Q: What surface of the target does the binder cover?

A: The target is a Sel1 repeat family protein from Hyphomicrobiales, possibly a single domain of it. The binder, a nanobody, covers a helical face and neighbouring loops, where methionines and aromatic rings lie among charged side chains. All structures and outcomes here are model predictions, and experiments might show different effects on binding.

Q: The target sequence is: MIRSATLPRPAVEKGTSAEMLFHLGMMYRLGREVERNYVTAHKWFNIAALKGSHEARRCRCEISREMTAPEIAEAQRQARDWISLH

The starting nanobody is: EVQLAESGGGLVEPGGSLRLSCAASGRIDGLVYVGWGRQAPGKQRELVATIFSKGNILYVDSVKGRFTISRDNAKNTVYLQMNSLKPEDTAVYYCNANRRIGPGTYEYSWGQGTQVTVSS

This is the structural model for those sequences.
């Protein structure tokens, strides 16, 4: 696992984790802070949406229209892997 | 918009330390996070560390335990303390910020970059 799976442990803070993950997804979607990567962005939007982020659910839908089915499947697999470790 | 002024870069020997500063000014209401990224020649951009206004902190694996991000709200300044520096830390370091300016609407800003070189 190469990703920032080393994100500071989700301290559980009420929805703060979902907001943090949403913004991490946006970093990879926009490519301003890091190199753009829609697979990674989709992964973080998946996890943030599961944790209650409405913005992440919407953004996941938006970028999915620009992704291939294999890319989406890979993002979903990476999200499941991250969730199983955290 | 947010104005970001970086300082603290330089040349340092392996094992040394540097402290980067990022002073934020201008429209700083609604800040969501301030952080640091870096890009070495021929390499992709890499997230380094981010501090959220609510206090959460994010580090990339390669710097965890060696770098510490912190914030001084009185000065509107975010710091990156870089210890145990390695040649692979050589890069241009960019401060970045995200400000919420409306429902679902964000403003992203970054500084000009400051060079960090770790070499004998």
């Amino acid at each position: 696992m190469i990703r920032s799976a080393t994100l500071p442990r989700p301290a559980v803070e009420k929805g703060t984790s979902a907001e943090m993950l949403f913004h991490l997804g946006m970093m990879y979607r926009l490519g301003r802070e890091v190199e753009r990567n829609y697979v990674t962005a989709h992964k973080w939007f998946n996890i943030a949406a599961l944790k209650g982020s409405h913005e992440a659910r919407r953004c996941r839908c938006e970028i999915s229209r620009e992704m291939t089915a294999p890319e989406i499947a890979e993002a979903q697999r990476q999200a499941r892997d991250w969730i199983s470790l955290h | 918009e947010v104005q970001l002024a970086e300082s603290g870069g330089g040349l340092v020997e392996p094992g040394g330390s540097l402290r980067l500063s990022c002073a934020a000014s201008g429209r700083i209401d609604g800040l969501v996070y301030v952080g640091w990224g870096r890009q070495a020649p021929g390499k992709q951009r890499e997230l380094v560390a981010t501090i959220f206004s609510k206090g959460n902190i994010l580090y990339v694996d390669s710097v965890k335990g060696r770098f510490t991000i912190s914030r001084d709200n009185a000065k509107n300044t975010v710091y990156l303390q870089m210890n145990s520096l390695k040649p692979e830390d050589t890069a241009v370091y960019y401060c970045n910020a995200n400000r919420r300016i409306g429902p679902g609407t964000y403003e992203y800003s970054w500084g000009q970059g400051t060079q960090v070189t770790v070499s004998s």

Numbering runs sequentially along each chain, not by an antibody scheme. What happens with G104S/Y108D in the binder's CDR3?

A: Predicted affinity falls sharply, and no reliable pose emerges. In the starting design, our first reference, Y108 packs against the target's L30 and R32, while G104 only grazes its E55 and R58. Replacing a broad ring with a short acid plausibly removes support, but the two mutations cannot be judged separately.

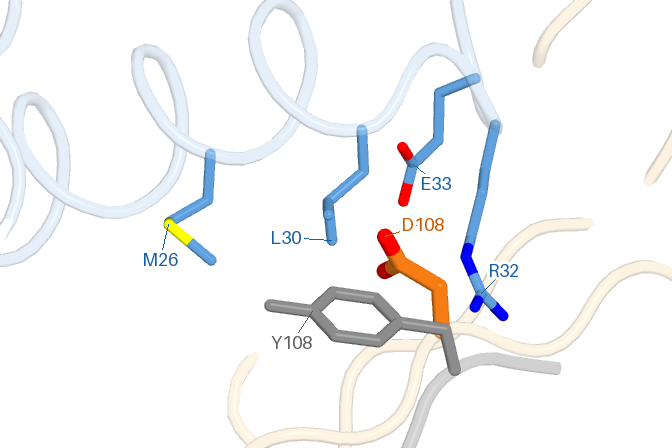
Y108D, laid onto the earlier pose near target M26, L30, R32 and E33, with the old side chain gray, the new one orange and target residues blue. Each close-up shows one of several predicted models, with close polar atoms joined by dashes; the text goes by what most predictions agree on, which may be fewer bonds.

Q: What about Y33L in CDR1?

A: It is predicted to be severely damaging, leaving the binder's placement uncertain. Y33 lies against the target's H23 and M27 and hydrogen-bonds to its E33. Leucine keeps the hydrophobic character but has neither the flat ring nor the hydroxyl, so hydrophobicity alone seems insufficient.

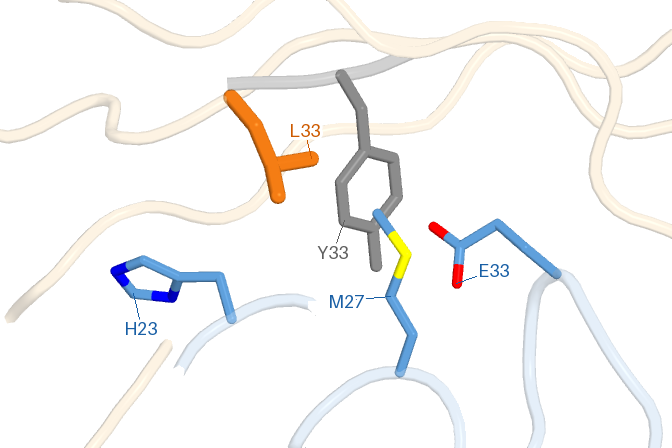
Y33L with target H23, M27 and E33.

Q: And I57F in CDR2?

A: It is predicted to be tolerated, with no real gain. Isoleucine brushes the target's P8 and phenylalanine brushes its M20, so the ring finds little to pack against. The binder's R45 also loses a hydrogen bond to the backbone of target G31. The reference stays.

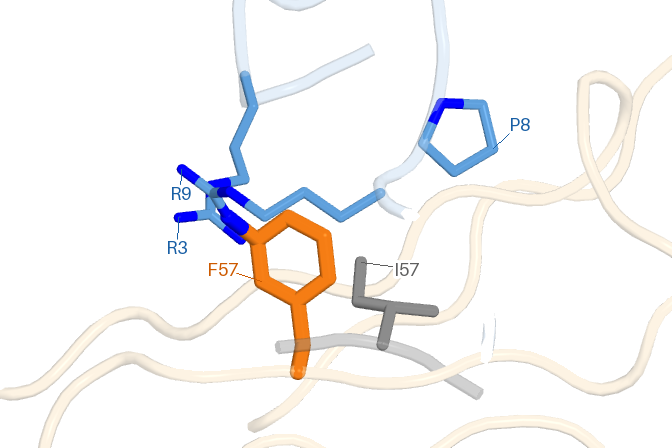
I57F with target R3, P8 and R9.

Q: How does F52K, also in CDR2, fare?

A: Predicted affinity falls steeply, and the model cannot dock the variant with confidence. F52 rests on the target's M20 and H23. A flexible, charged lysine is probably a poor substitute for a ring on that helical patch.

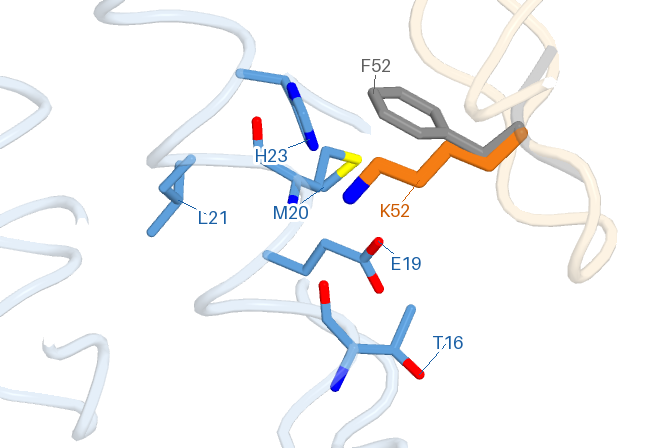
F52K, laid onto the earlier pose, with target T16, E19, M20, L21 and H23.

Q: What does V32A/N56E, spanning CDR1 and CDR2, do?

A: It is predicted to improve binding and becomes the reference. N56 packs on the target's T16, whereas E56 packs on its S17 and M20 and hydrogen-bonds to both the side chain and backbone of S17. A carboxylate suits such donors near the start of a helix. The smaller A32 largely withdraws from target H23.

Elsewhere, the binder gains packing, including L58 on target V12, but loses polar contacts, including the K54 salt bridge to target E19. E56 is an appealing explanation, though neither mutation is tested alone.

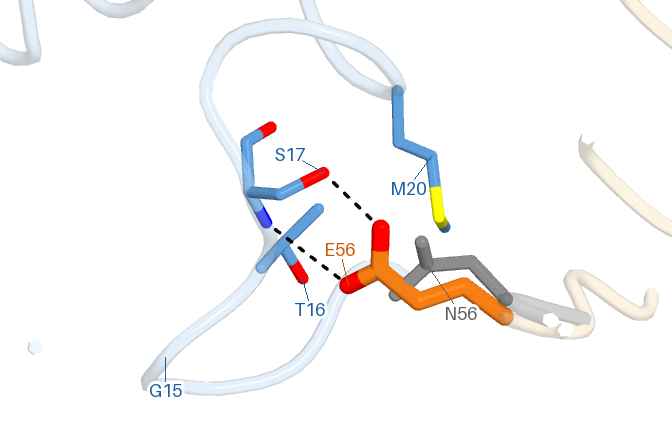
N56E, with the old binder laid onto the new pose, beside target G15, T16, S17 and M20.

Q: What does I57F do on this background?

A: Here it scores below the reference. Either side chain only skims the target's M20, so local contacts explain little. Framework D61 stops packing on target R9, which may reflect a small shift along that loop.

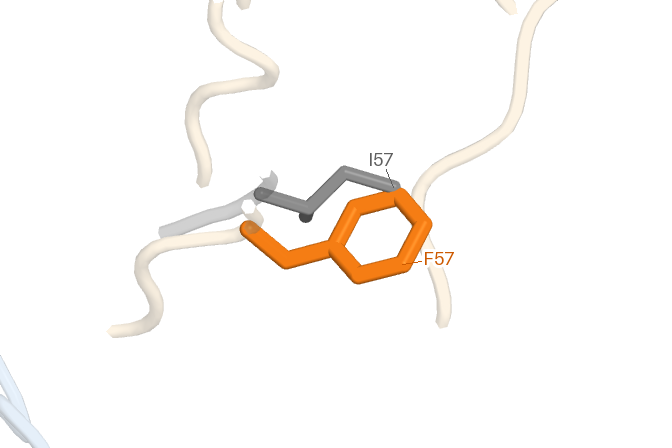
I57F, with no target residue close enough to be drawn.

Q: And its CDR2 neighbour, L58M?

A: It underperforms in silico. L58 sits against the target's P10, V12 and M20, and methionine keeps P10 and M20 but misses V12. The binder's R45 and D61 also lose packing on target E33 and R9, respectively. Leucine's forked tip may fit this hydrophobic corner better than an unbranched chain.

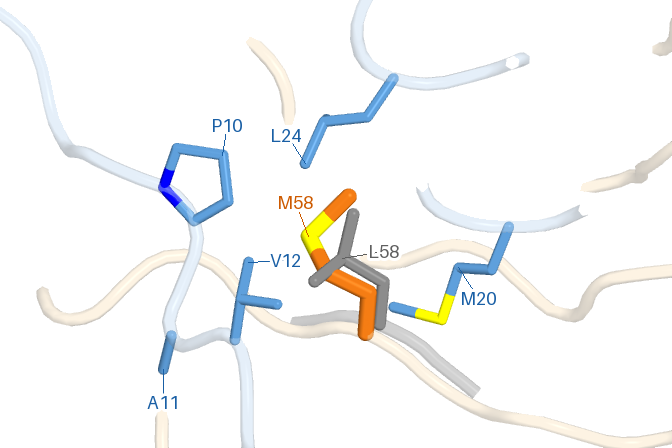
L58M with target P10, A11, V12, M20 and L24.

Q: What comes of Y106F in CDR3?

A: Predicted affinity rises, and this variant becomes the reference. The ring still packs on the target's F22 and H23, although the hydrogen bond to its E55 goes, as does the binder's R45 packing on target E33. The ring appears to be what matters. A hydroxyl must shed water to bind, and this one may not repay that cost.

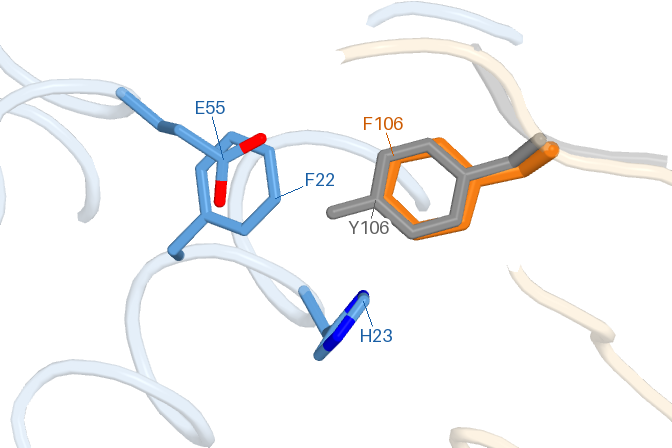
Y106F with target F22, H23 and E55.

Q: How about I28T/I57K/G104I, with a mutation in each CDR?

A: The combination is predicted to be advantageous, and all three are carried forward. Position 28 has no lasting target contact before or after, and 57 remains at the fringe of target M20. Where glycine hardly reaches the target's E55, I104 packs on its F22, E55 and C59.

Framework R45 and L47 also gain packing around target E33 and V34, while L47 leaves target M27 and the binder's Y33 lets go of E33. This variant cannot show which mutation brings the gain.

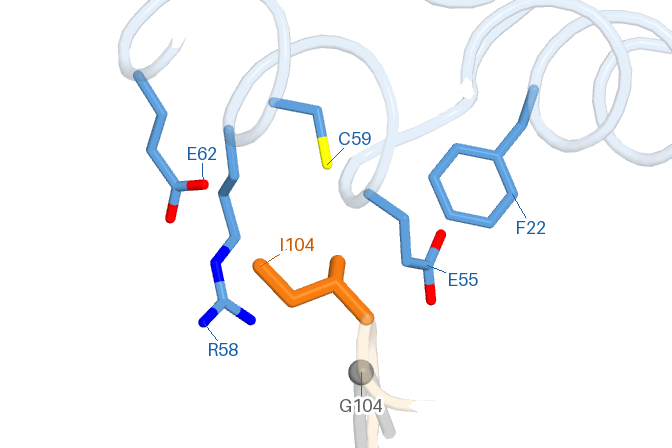
G104I with target F22, E55, R58, C59 and E62.

Q: And N96H/N98L/I104Y, all in CDR3?

A: It scores far below the reference. H96 packs more closely than asparagine on the target's E33, but L98 cannot keep N98's hydrogen bond to target R32. Y104 trades target F22 for R58, and the binder's R45, D61 and W110 lose packing. Bulkier side chains may unsettle the loop, though no single one can be blamed.

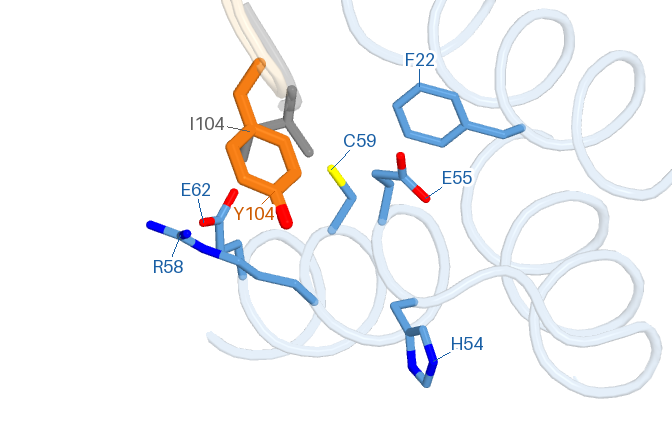
I104Y with target F22, H54, E55, R58, C59 and E62.

Q: What does R100Y do in the same loop?

A: Predicted affinity holds about level, so the reference stays. R100 forms a salt bridge with the target's E19. Tyrosine instead hydrogen-bonds to E19 and H23 and packs on H23, while the binder's K54 takes up a salt bridge to E19. The new contacts seem to balance the old one.

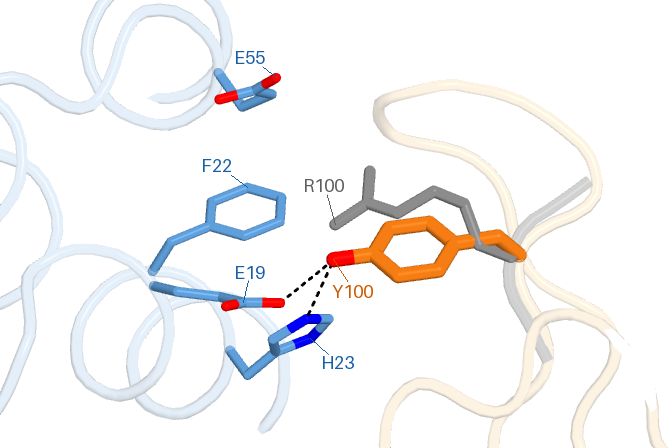
R100Y with target E19, F22, H23 and E55.

Q: What if I104G restores the original glycine?

A: The reversal is predicted to be tolerated, with little change, and I104 stays. Its packing on the target's F22, E55 and C59 dwindles to a slight touch on E55, while the binder's R100 gains a salt bridge there. That may compensate, but isoleucine is evidently dispensable, so it cannot simply be credited with the earlier gain.

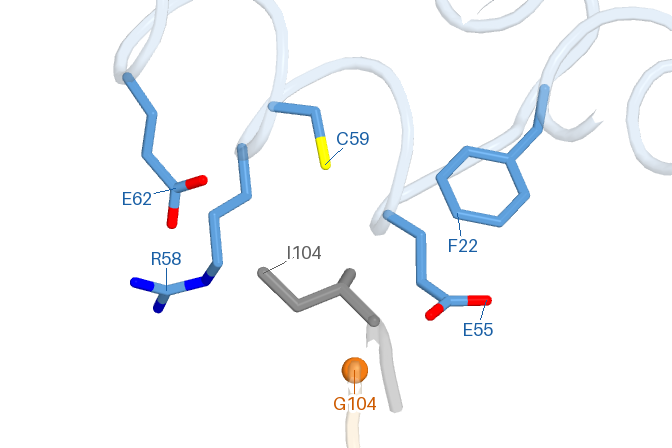
I104G with target F22, E55, R58, C59 and E62.

Q: How does F52L/E56W/Y108Q, across CDR2 and CDR3, compare?

A: It is predicted to impair binding severely, and yields no dependable pose. It removes the F52 ring from the target's M20 and H23, the E56 carboxylate from its S17, and the Y108 ring from its R32 and E33. Any or all of these losses could be responsible.

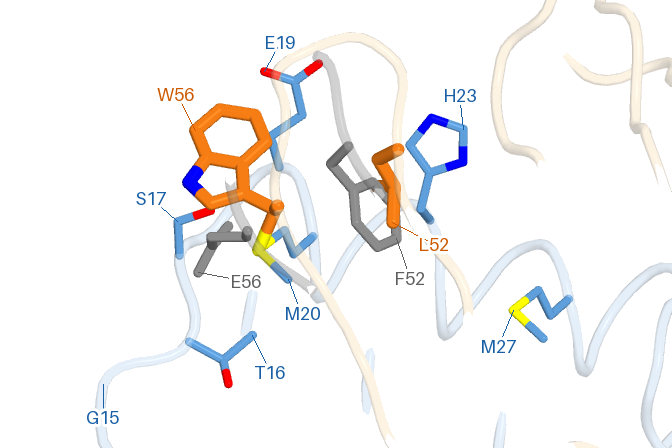
E56W and F52L with target G15, T16, S17, E19, M20, H23 and M27.

Q: And Y108R alone?

A: Predicted affinity falls. Y108 packs on the target's R32 and E33 and hydrogen-bonds to E33. Arginine gains a salt bridge with E33 but brings its positive charge close to R32. A neutral ring probably suits this pair of opposite charges better.

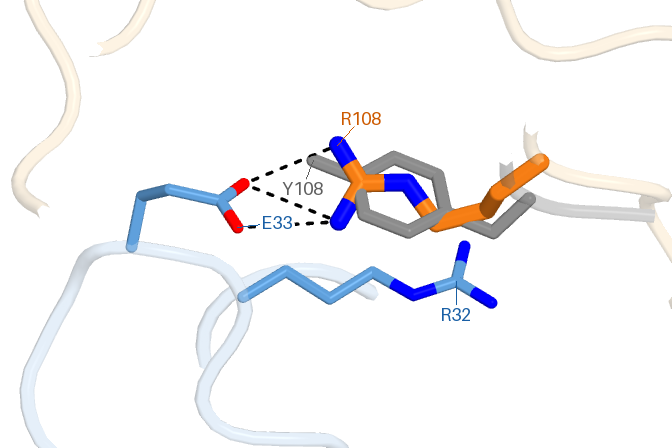
Y108R with target R32 and E33.

Q: What about Y33H/N98V/Y108R, in CDR1 and CDR3?

A: It underperforms by a wide margin in silico. H33 keeps tyrosine's packing on the target's H23 but loses its M27. V98 cannot hydrogen-bond to target R32, and R108 again pairs with target E33. The drop exceeds that of Y108R alone, suggesting a further cost from Y33H, N98V or both.

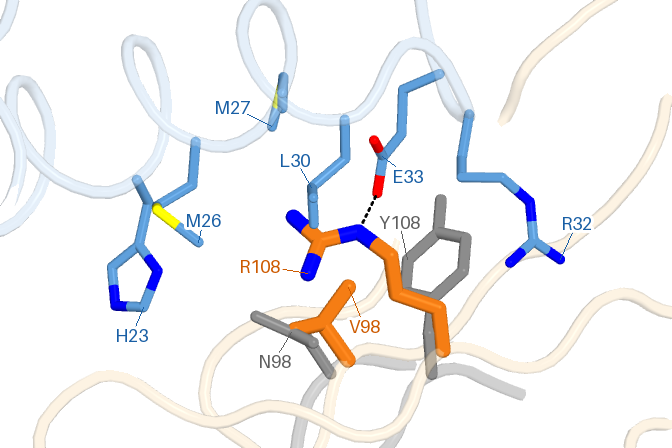
Y108R and N98V with target H23, M26, M27, L30, R32 and E33.

Q: And Y33Q/Y59M, in CDR1 and CDR2?

A: The pair is predicted to be highly damaging. Q33 hydrogen-bonds to the target's H23 but gives up the ring's packing on H23 and M27. M59 retains the backbone hydrogen bond to target A11, which needs no particular side chain. Given the Y33L result, position 33 is the likelier cause, although Y59M may contribute.

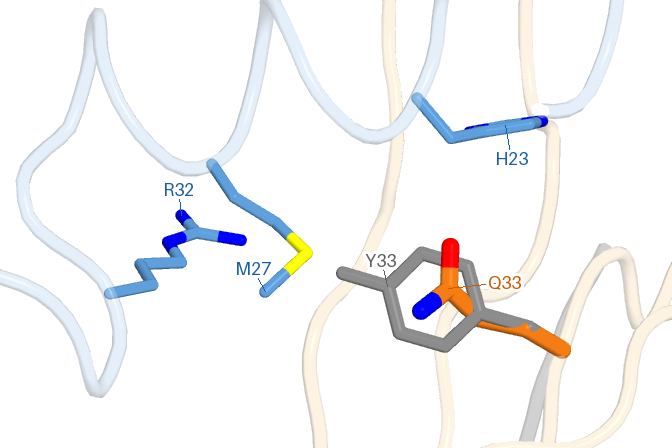
Y33Q with target H23, M27 and R32.

Q: What is the effect of I104L in CDR3?

A: It scores about level with the reference, which is kept. Leucine packs on the target's F22, E55 and C59 as isoleucine does, and adds R58. With glycine also accepted, the amount of packing here seems to matter little.

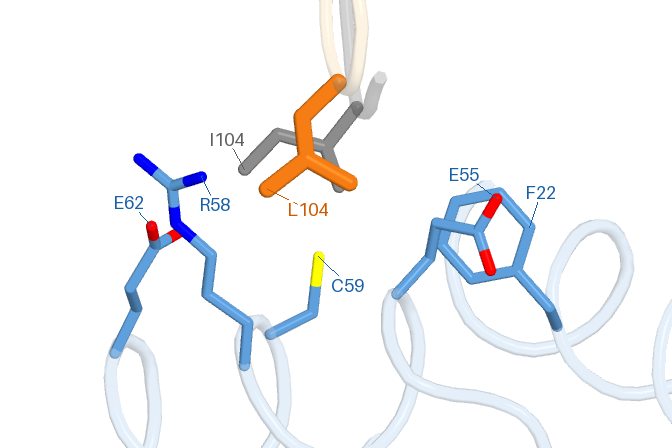
I104L with target F22, E55, R58, C59 and E62.

Q: How about L31I/N98A, in CDR1 and CDR3?

A: Predicted affinity is essentially unchanged, and neither mutation is adopted. Position 31 makes no stable target contact either way. A98 loses the hydrogen bond to the target's R32, while the binder's Y33 replaces Y108 in hydrogen-bonding to target E33 and its K54 pairs with target E19. The N98 bond thus looks expendable, and its loss alone probably does not explain the drops in variants carrying leucine or valine there.

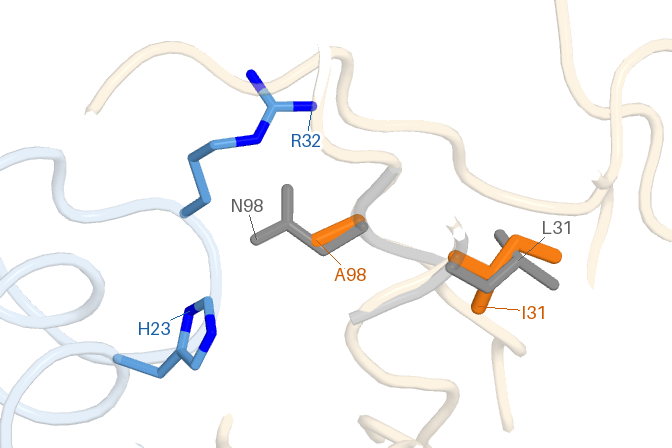
N98A and L31I with target H23 and R32.

Q: And L58I in CDR2?

A: It is predicted to impair binding. Both isomers pack on the target's P10 and M20, but framework D61 loses its packing on target R9 and a hydrogen bond to that residue's backbone. L58M also loosens this contact, so leucine's shape may help seat the neighbouring framework against the target's loop.

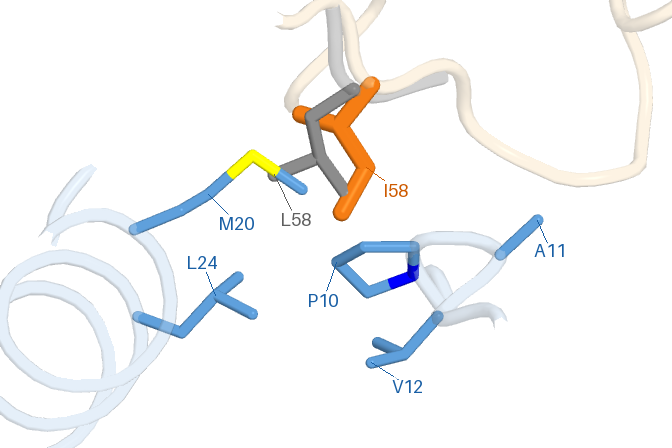
L58I with target P10, A11, V12, M20 and L24.

Q: Which design is best overall?

A: The one carrying I28T/V32A/N56E/I57K/G104I/Y106F. It scores far above the starting nanobody, and its interface is modelled with confidence.

Its sequence is: EVQLAESGGGLVEPGGSLRLSCAASGRTDGLAYVGWGRQAPGKQRELVATIFSKGEKLYVDSVKGRFTISRDNAKNTVYLQMNSLKPEDTAVYYCNANRRIGPITFEYSWGQGTQVTVSS

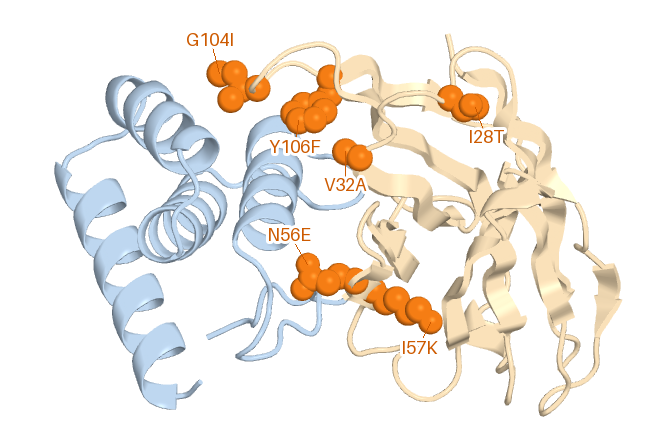
The final complex, with the target pale blue, the binder pale orange and side chains that differ from the start as orange spheres.

Q: What does this target want from a binder?

A: The predictions favor aromatic rings on the helix bearing the target's M20, F22, H23 and M27: tyrosine at binder position 33, phenylalanine at 52, and phenylalanine over tyrosine at 106. They also favor a neutral tyrosine at 108 against target R32 and E33, and leucine at 58 against target P10 and M20. Glutamate at 56 fits target S17, though its benefit is seen only together with V32A.

Backbone hydrogen bonds extend the modelled interface, from binder L47, Y59 and D61 to target E33, A11 and R9, respectively. Binder positions 100 and 104 allow some variety, and 98 accepts alanine alongside L31I.

The predictions argue against replacing the rings at binder positions 33 and 52, placing a positive charge at 108, reshaping L58, or putting phenylalanine at 57. An added salt bridge or extra packing does not by itself raise predicted affinity.